# Editing a helical minibinder against ribosomal protein uS11

A tryptophan on an exposed strand is the landmark of this site on small ribosomal subunit protein uS11. Around it lie neighbouring strands, helix surfaces and a loop rich in lysine and arginine.

Target sequence: MARKTNTRKRRVKKNIESGIAHIRSTFNNTIVTITDTRGNAIGWSSAGALGFKGSKKSTPFAAQMAAETAAKSAIENGMKTLEVTVKGPGAGREAAIRSLQAAGLEVTAIVDVTPVPHNGCRPPKRRRV

Starting binder: GEGEEEEEQLESWYNQIKRQLEEVRRVKKKVEDEDDKENLEWIEERFERRLEELEEELEEVRQ

The 63-residue binder started with both of its helices against that tryptophan, target W44. Each round edited the best design so far, called the parent. No affinity was measured, so every structure and binding outcome here is a prediction.

## Round 1: E57Q

E57Q was predicted to bind more tightly and became the parent. Binder E57, on helix 2, had only grazed target R11, whereas glutamine packed against target K14. The neutral amide may have fitted this loop better, even though binder N39 lost its hydrogen bond to target R24.

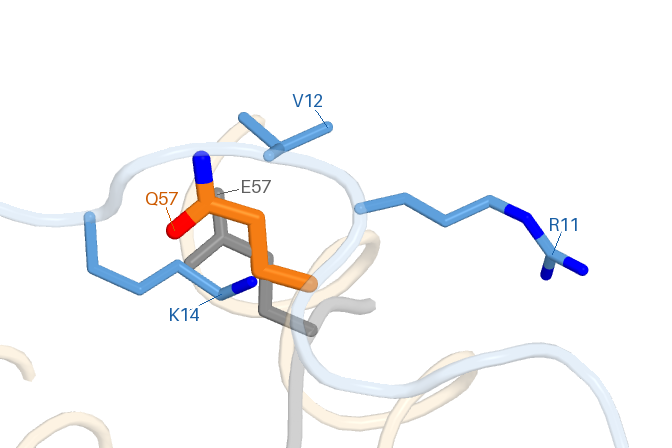
E57Q beside target R11, V12 and K14, with the old side chain gray, the new one orange and target residues blue. Dashes in these pictures mark polar contacts in a single prediction; the description keeps to bonds found in a majority of the models.

## Round 2: D33N, N39R, R50Q

With D33N, N39R and R50Q, the binder was predicted to bind far more weakly, and the parent stayed. Binder loop residue D33 had hydrogen-bonded to target N28. On helix 2, N39 had rested against target R24, while R50 had packed on target I16, N40, A41 and I42 and hydrogen-bonded to N77. An arginine facing R24 might be repelled, but the variant had no reliable pose to assign blame from.

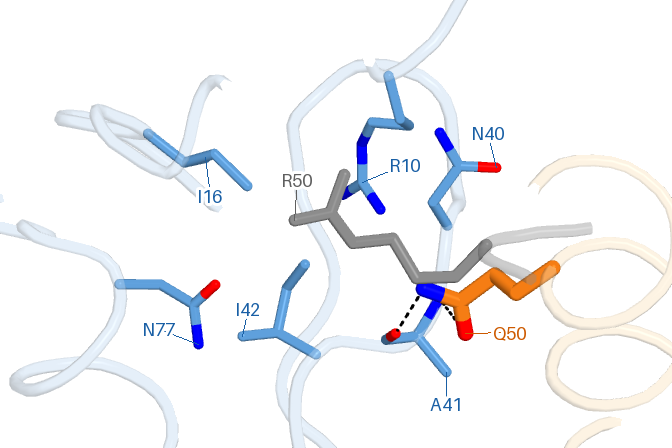
R50Q with target R10, I16, N40, A41, I42 and N77.

## Round 3: E6M, E23V, E53A

E6M, E23V and E53A gave a design predicted to bind much more weakly, so it was dropped. On helix 1, binder E6 had brushed target R10 and K14, and E23 had hydrogen-bonded to target W44. On helix 2, E53 had paired with target R38 and N40. Nonpolar side chains cannot keep those polar bonds, but with no dependable pose the cause stayed open.

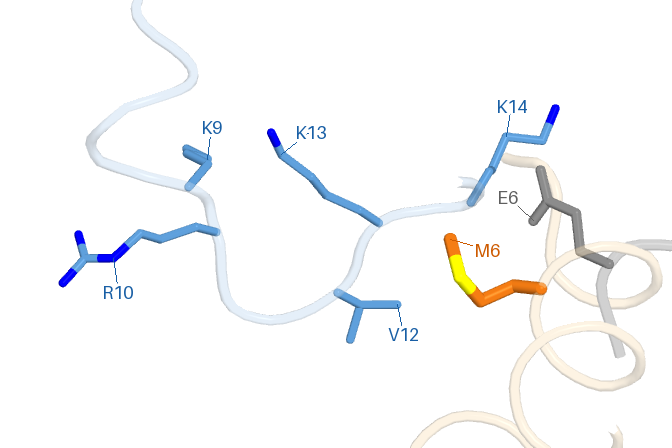
E6M near target K9, R10, V12, K13 and K14.

## Round 4: Q16I, V27F, E53D, E60D

The set Q16I, V27F, E53D and E60D was predicted to bind far more weakly and was discarded. On helix 1, isoleucine gave up binder Q16's hydrogen bonds to target E76 and N77, while F27 kept contact with target W44 and added G48. On helix 2, the shorter D53 lost target R38 and N40, and D60 only skimmed target R10.

Binder Q20 and E23 also lost hydrogen bonds to the target's I42 backbone and W44, respectively. The bulky phenylalanine may have shifted helix 1, though no edit was isolated.

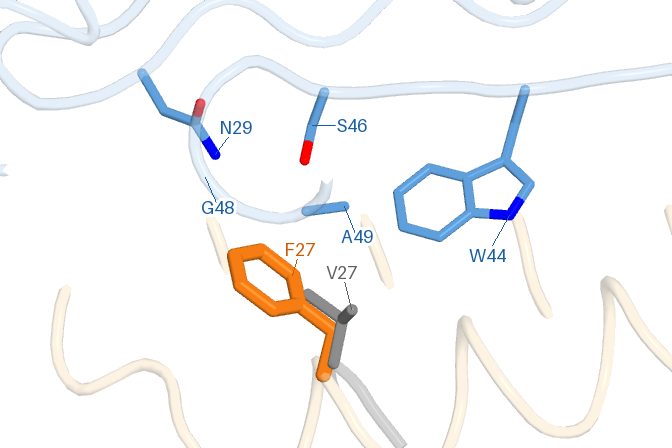
V27F with target N29, W44, S46, G48 and A49.

## Round 5: W13R

W13R alone was predicted to bind more weakly, leaving the parent in place. Binder W13, on helix 1, had packed against target K14, N15 and N77 and hydrogen-bonded to the E76 backbone. Arginine kept only the N77 packing, so in this background it apparently made too little to replace the broad indole ring.

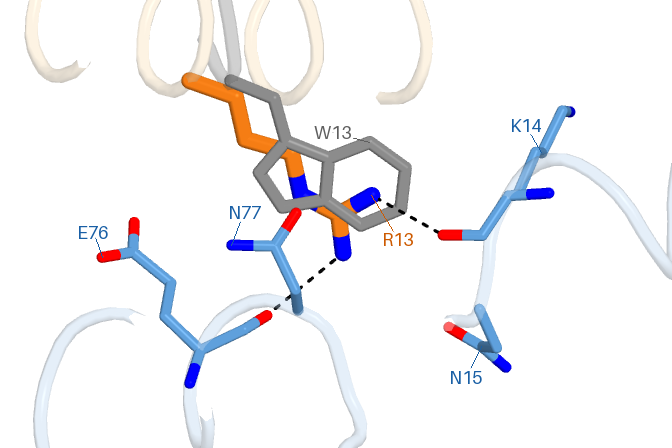
W13R among target K14, N15, E76 and N77.

## Round 6: W13R, N39F, R50F

Combining W13R with N39F and R50F gave a binder predicted to bind more tightly, and all three were carried forward. This time binder R13 hydrogen-bonded to target N77 and the K14 backbone. F39 spread across target H22, R24, I31 and T33, where asparagine had reached only R24. F50 kept packing on target I16, N40 and I42 but gave up A41 and the bond to N77.

Because W13R alone had been a setback, the gain presumably came from one or both phenylalanines. Their rings could cover nonpolar surface, and removing binder R50 may have freed target N77 for R13.

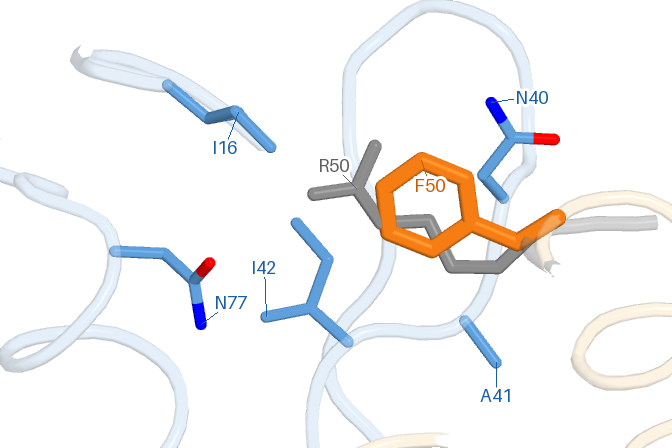
R50F with target I16, N40, A41, I42 and N77.

## Round 7: E23D

E23D left predicted binding about the same and was not kept. The shorter acid still packed on target W44 but lost the hydrogen bond, suggesting that this bond contributed little. Binder R13 meanwhile gained a bond to the target K13 backbone.

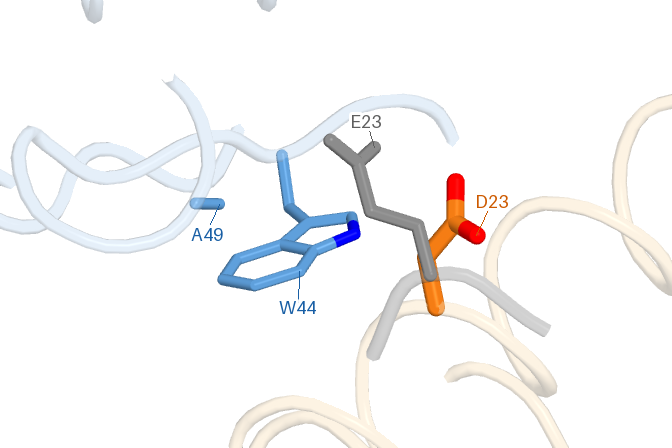
E23D beside target W44 and A49.

## Round 8: R13E

R13E was predicted to bind far more weakly and was rejected. Binder R13 had hydrogen-bonded to target N77 and the K14 backbone, whereas glutamate hardly reached target K13 and N77. Further along helix 1, Q20 lost its packing on target W44 and E23 its bond to it. Nearby lysines might seem to invite an acid, but this position probably needed a long hydrogen-bond donor, a role glutamate cannot fill.

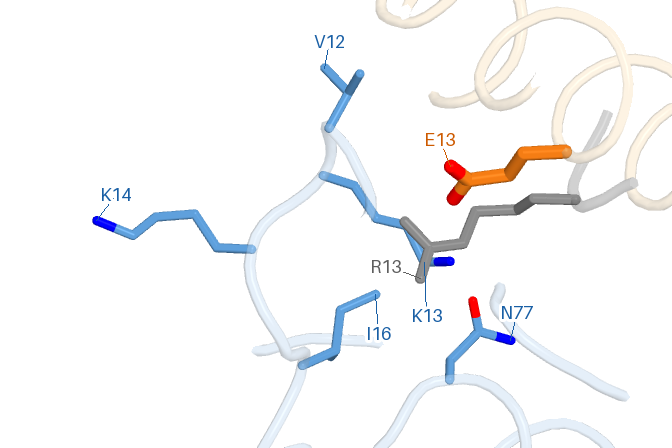
R13E with target V12, K13, K14, I16 and N77.

## Round 9: E6D, R46Y, R49Y, F50Y

After E6D, R46Y, R49Y and F50Y, the design was predicted to bind much more weakly, and the parent stood. Binder E6 had made no lasting contact, and R49 had only brushed target N40. Binder R46 had packed on target G39 and A41, and F50 on target I16, N40 and I42. Three tyrosines could have crowded this stretch of helix 2, but no trustworthy pose emerged to check that.

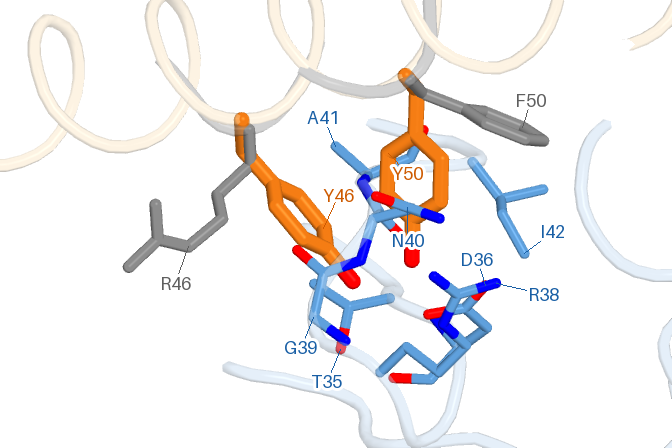
R46Y and F50Y laid onto the parent's pose, with target T35, D36, R38, G39, N40, A41 and I42.

## Round 10: E6L

E6L was predicted to bind more tightly and became the parent. Glutamate had held no steady contact, while leucine packed on target V12. The likely gain was a hydrophobic contact within an otherwise basic loop. Methionine here had been tried only alongside other edits, so round 3 did not rule out a nonpolar side chain.

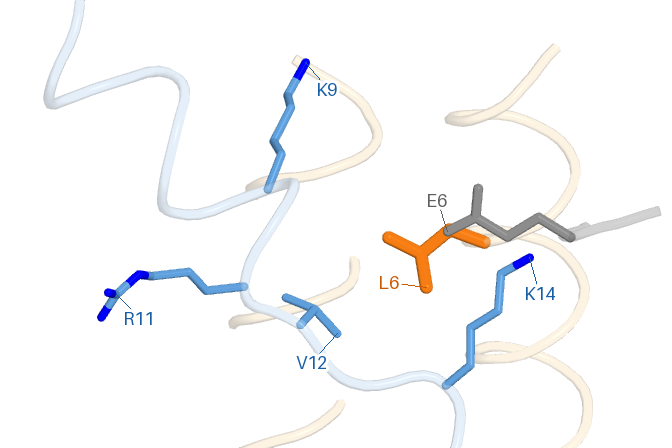
E6L near target K9, R11, V12 and K14.

## Round 11: E5K, Q9M, D35E, I43T

Together, E5K, Q9M, D35E and I43T were predicted to bind more tightly, and all four were kept. On helix 1, position 5 remained out of contact, and M9 retained the packing on target K14 without glutamine's bond to its backbone. On helix 2, E35 just reached target R24, while T43 gave up packing on target W44 and added a hydrogen bond to target T33.

Binder Q20 also gained a backbone hydrogen bond to target W44, and binder W42 regained packing on T33. The smaller threonine may have let the helices settle closer, but the credit belonged to the group.

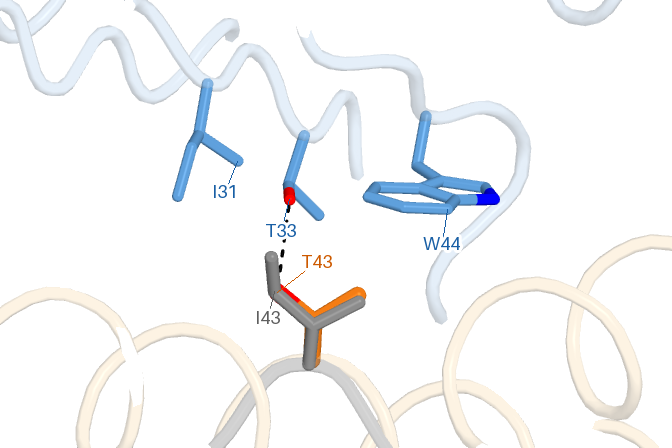
I43T with target I31, T33 and W44.

## Round 12: R13M, Q16Y, E23T, R46H

R13M, Q16Y, E23T and R46H produced a binder predicted to bind far more weakly, which was set aside. Binder M13 merely packed on target N77, losing arginine's bonds to it and to the K13 and K14 backbone. Y16 traded bonds to target E76 and N77 for S73 and the I42 backbone. T23 still bonded to target W44, and H46 kept the backbone bond to target A41, but each packed less.

Binder L6 and M9 also came off the target loop. Losing the donor at position 13 would fit round 8, though the other edits may have contributed.

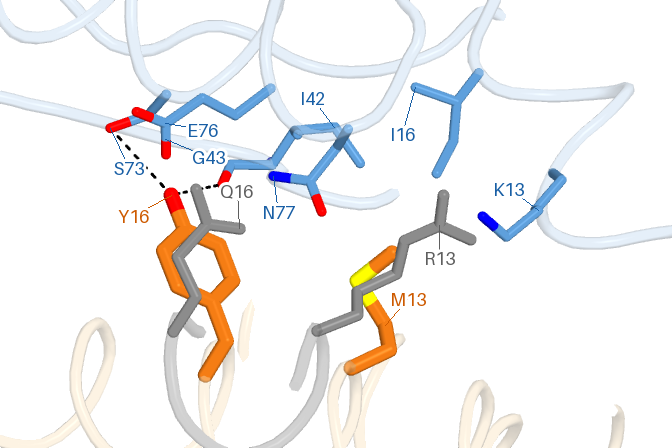
R13M and Q16Y with target K13, I16, I42, G43, S73, E76 and N77.

## Round 13: E23N

Predicted binding was essentially unchanged with E23N, so the parent remained. Asparagine kept both the hydrogen bond and the packing on target W44, suggesting that the charge was dispensable. Binder T43 gained packing on W44 as Q20 lost it.

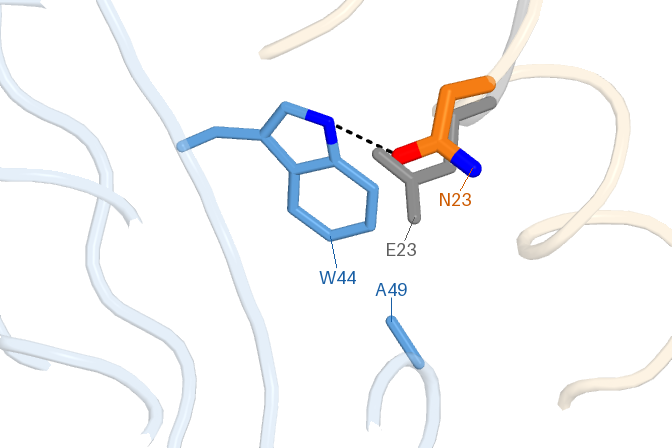
E23N beside target W44 and A49.

## Round 14: E56K

E56K was predicted to bind about as tightly as the parent and was not adopted. Neither side chain at this helix 2 position made steady contact with the target, which probably explains why reversing the charge mattered so little.

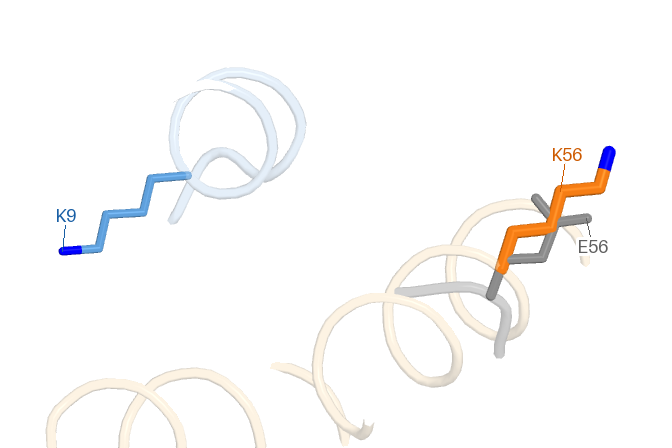
E56K with target K9.

## Round 15: Q16N

Q16N made no real difference to predicted binding, and glutamine stayed. The shorter amide lost the hydrogen bonds to target E76 and N77 and only grazed S73 and E76. Those bonds apparently added little, perhaps because water could replace them.

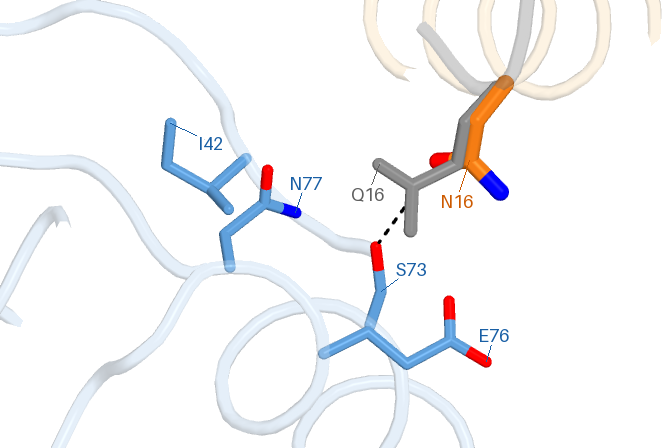
Q16N near target I42, S73, E76 and N77.

## Round 16: E53R

With E53R, predicted binding held roughly level, and the parent was retained. Binder E53 had formed a salt bridge with target R38 and a hydrogen bond to N40. Arginine lost both and put a like charge near R38, so the contacts alone did not explain the tolerance.

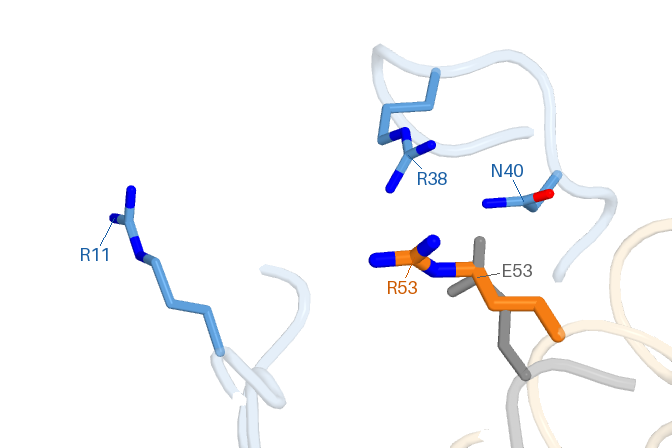
E53R with target R11, R38 and N40.

## What this target wants from a binder

The best design came from round 11 and was predicted to bind far more tightly than the start, with a confidently modelled interface. It carried E5K, E6L, Q9M, W13R, D35E, N39F, I43T, R50F and E57Q.

Final binder: GEGEKLEEMLESRYNQIKRQLEEVRRVKKKVEDEEDKEFLEWTEERFERFLEELEEQLEEVRQ

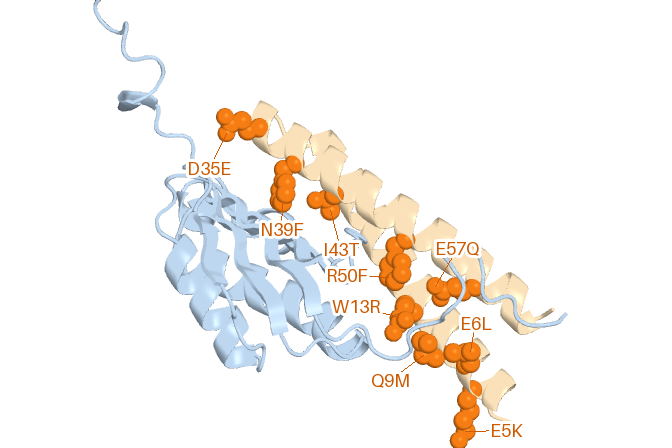
The final complex, with the target pale blue, the binder pale orange and side chains that differ from the start as orange spheres.

The predictions favored nonpolar cover for the target's strands. Binder V24, V27, L40 and F47 packed around target W44, with Q20 bonding to the strand's backbone, though none was tested alone. The best design also had phenylalanine at binder positions 39 and 50, over target I31 and I42 respectively, and a small hydroxyl at 43 facing target T33. All three arrived in groups.

At the basic loop, the predictions favored leucine at binder position 6 and neutral glutamine at 57 over glutamate. Position 13 suited a long donor such as arginine, but this was seen only with the two phenylalanines present. Binder positions 16, 23, 53 and 56 tolerated the single swaps tried, so even their neat polar contacts, where present, appeared optional.

The clearest thing to avoid was an acid at position 13. Extra bulk at 27, clustered tyrosines on helix 2 and stripping several polar contacts at once also appeared in designs predicted to bind far more weakly, although their individual costs remained unknown.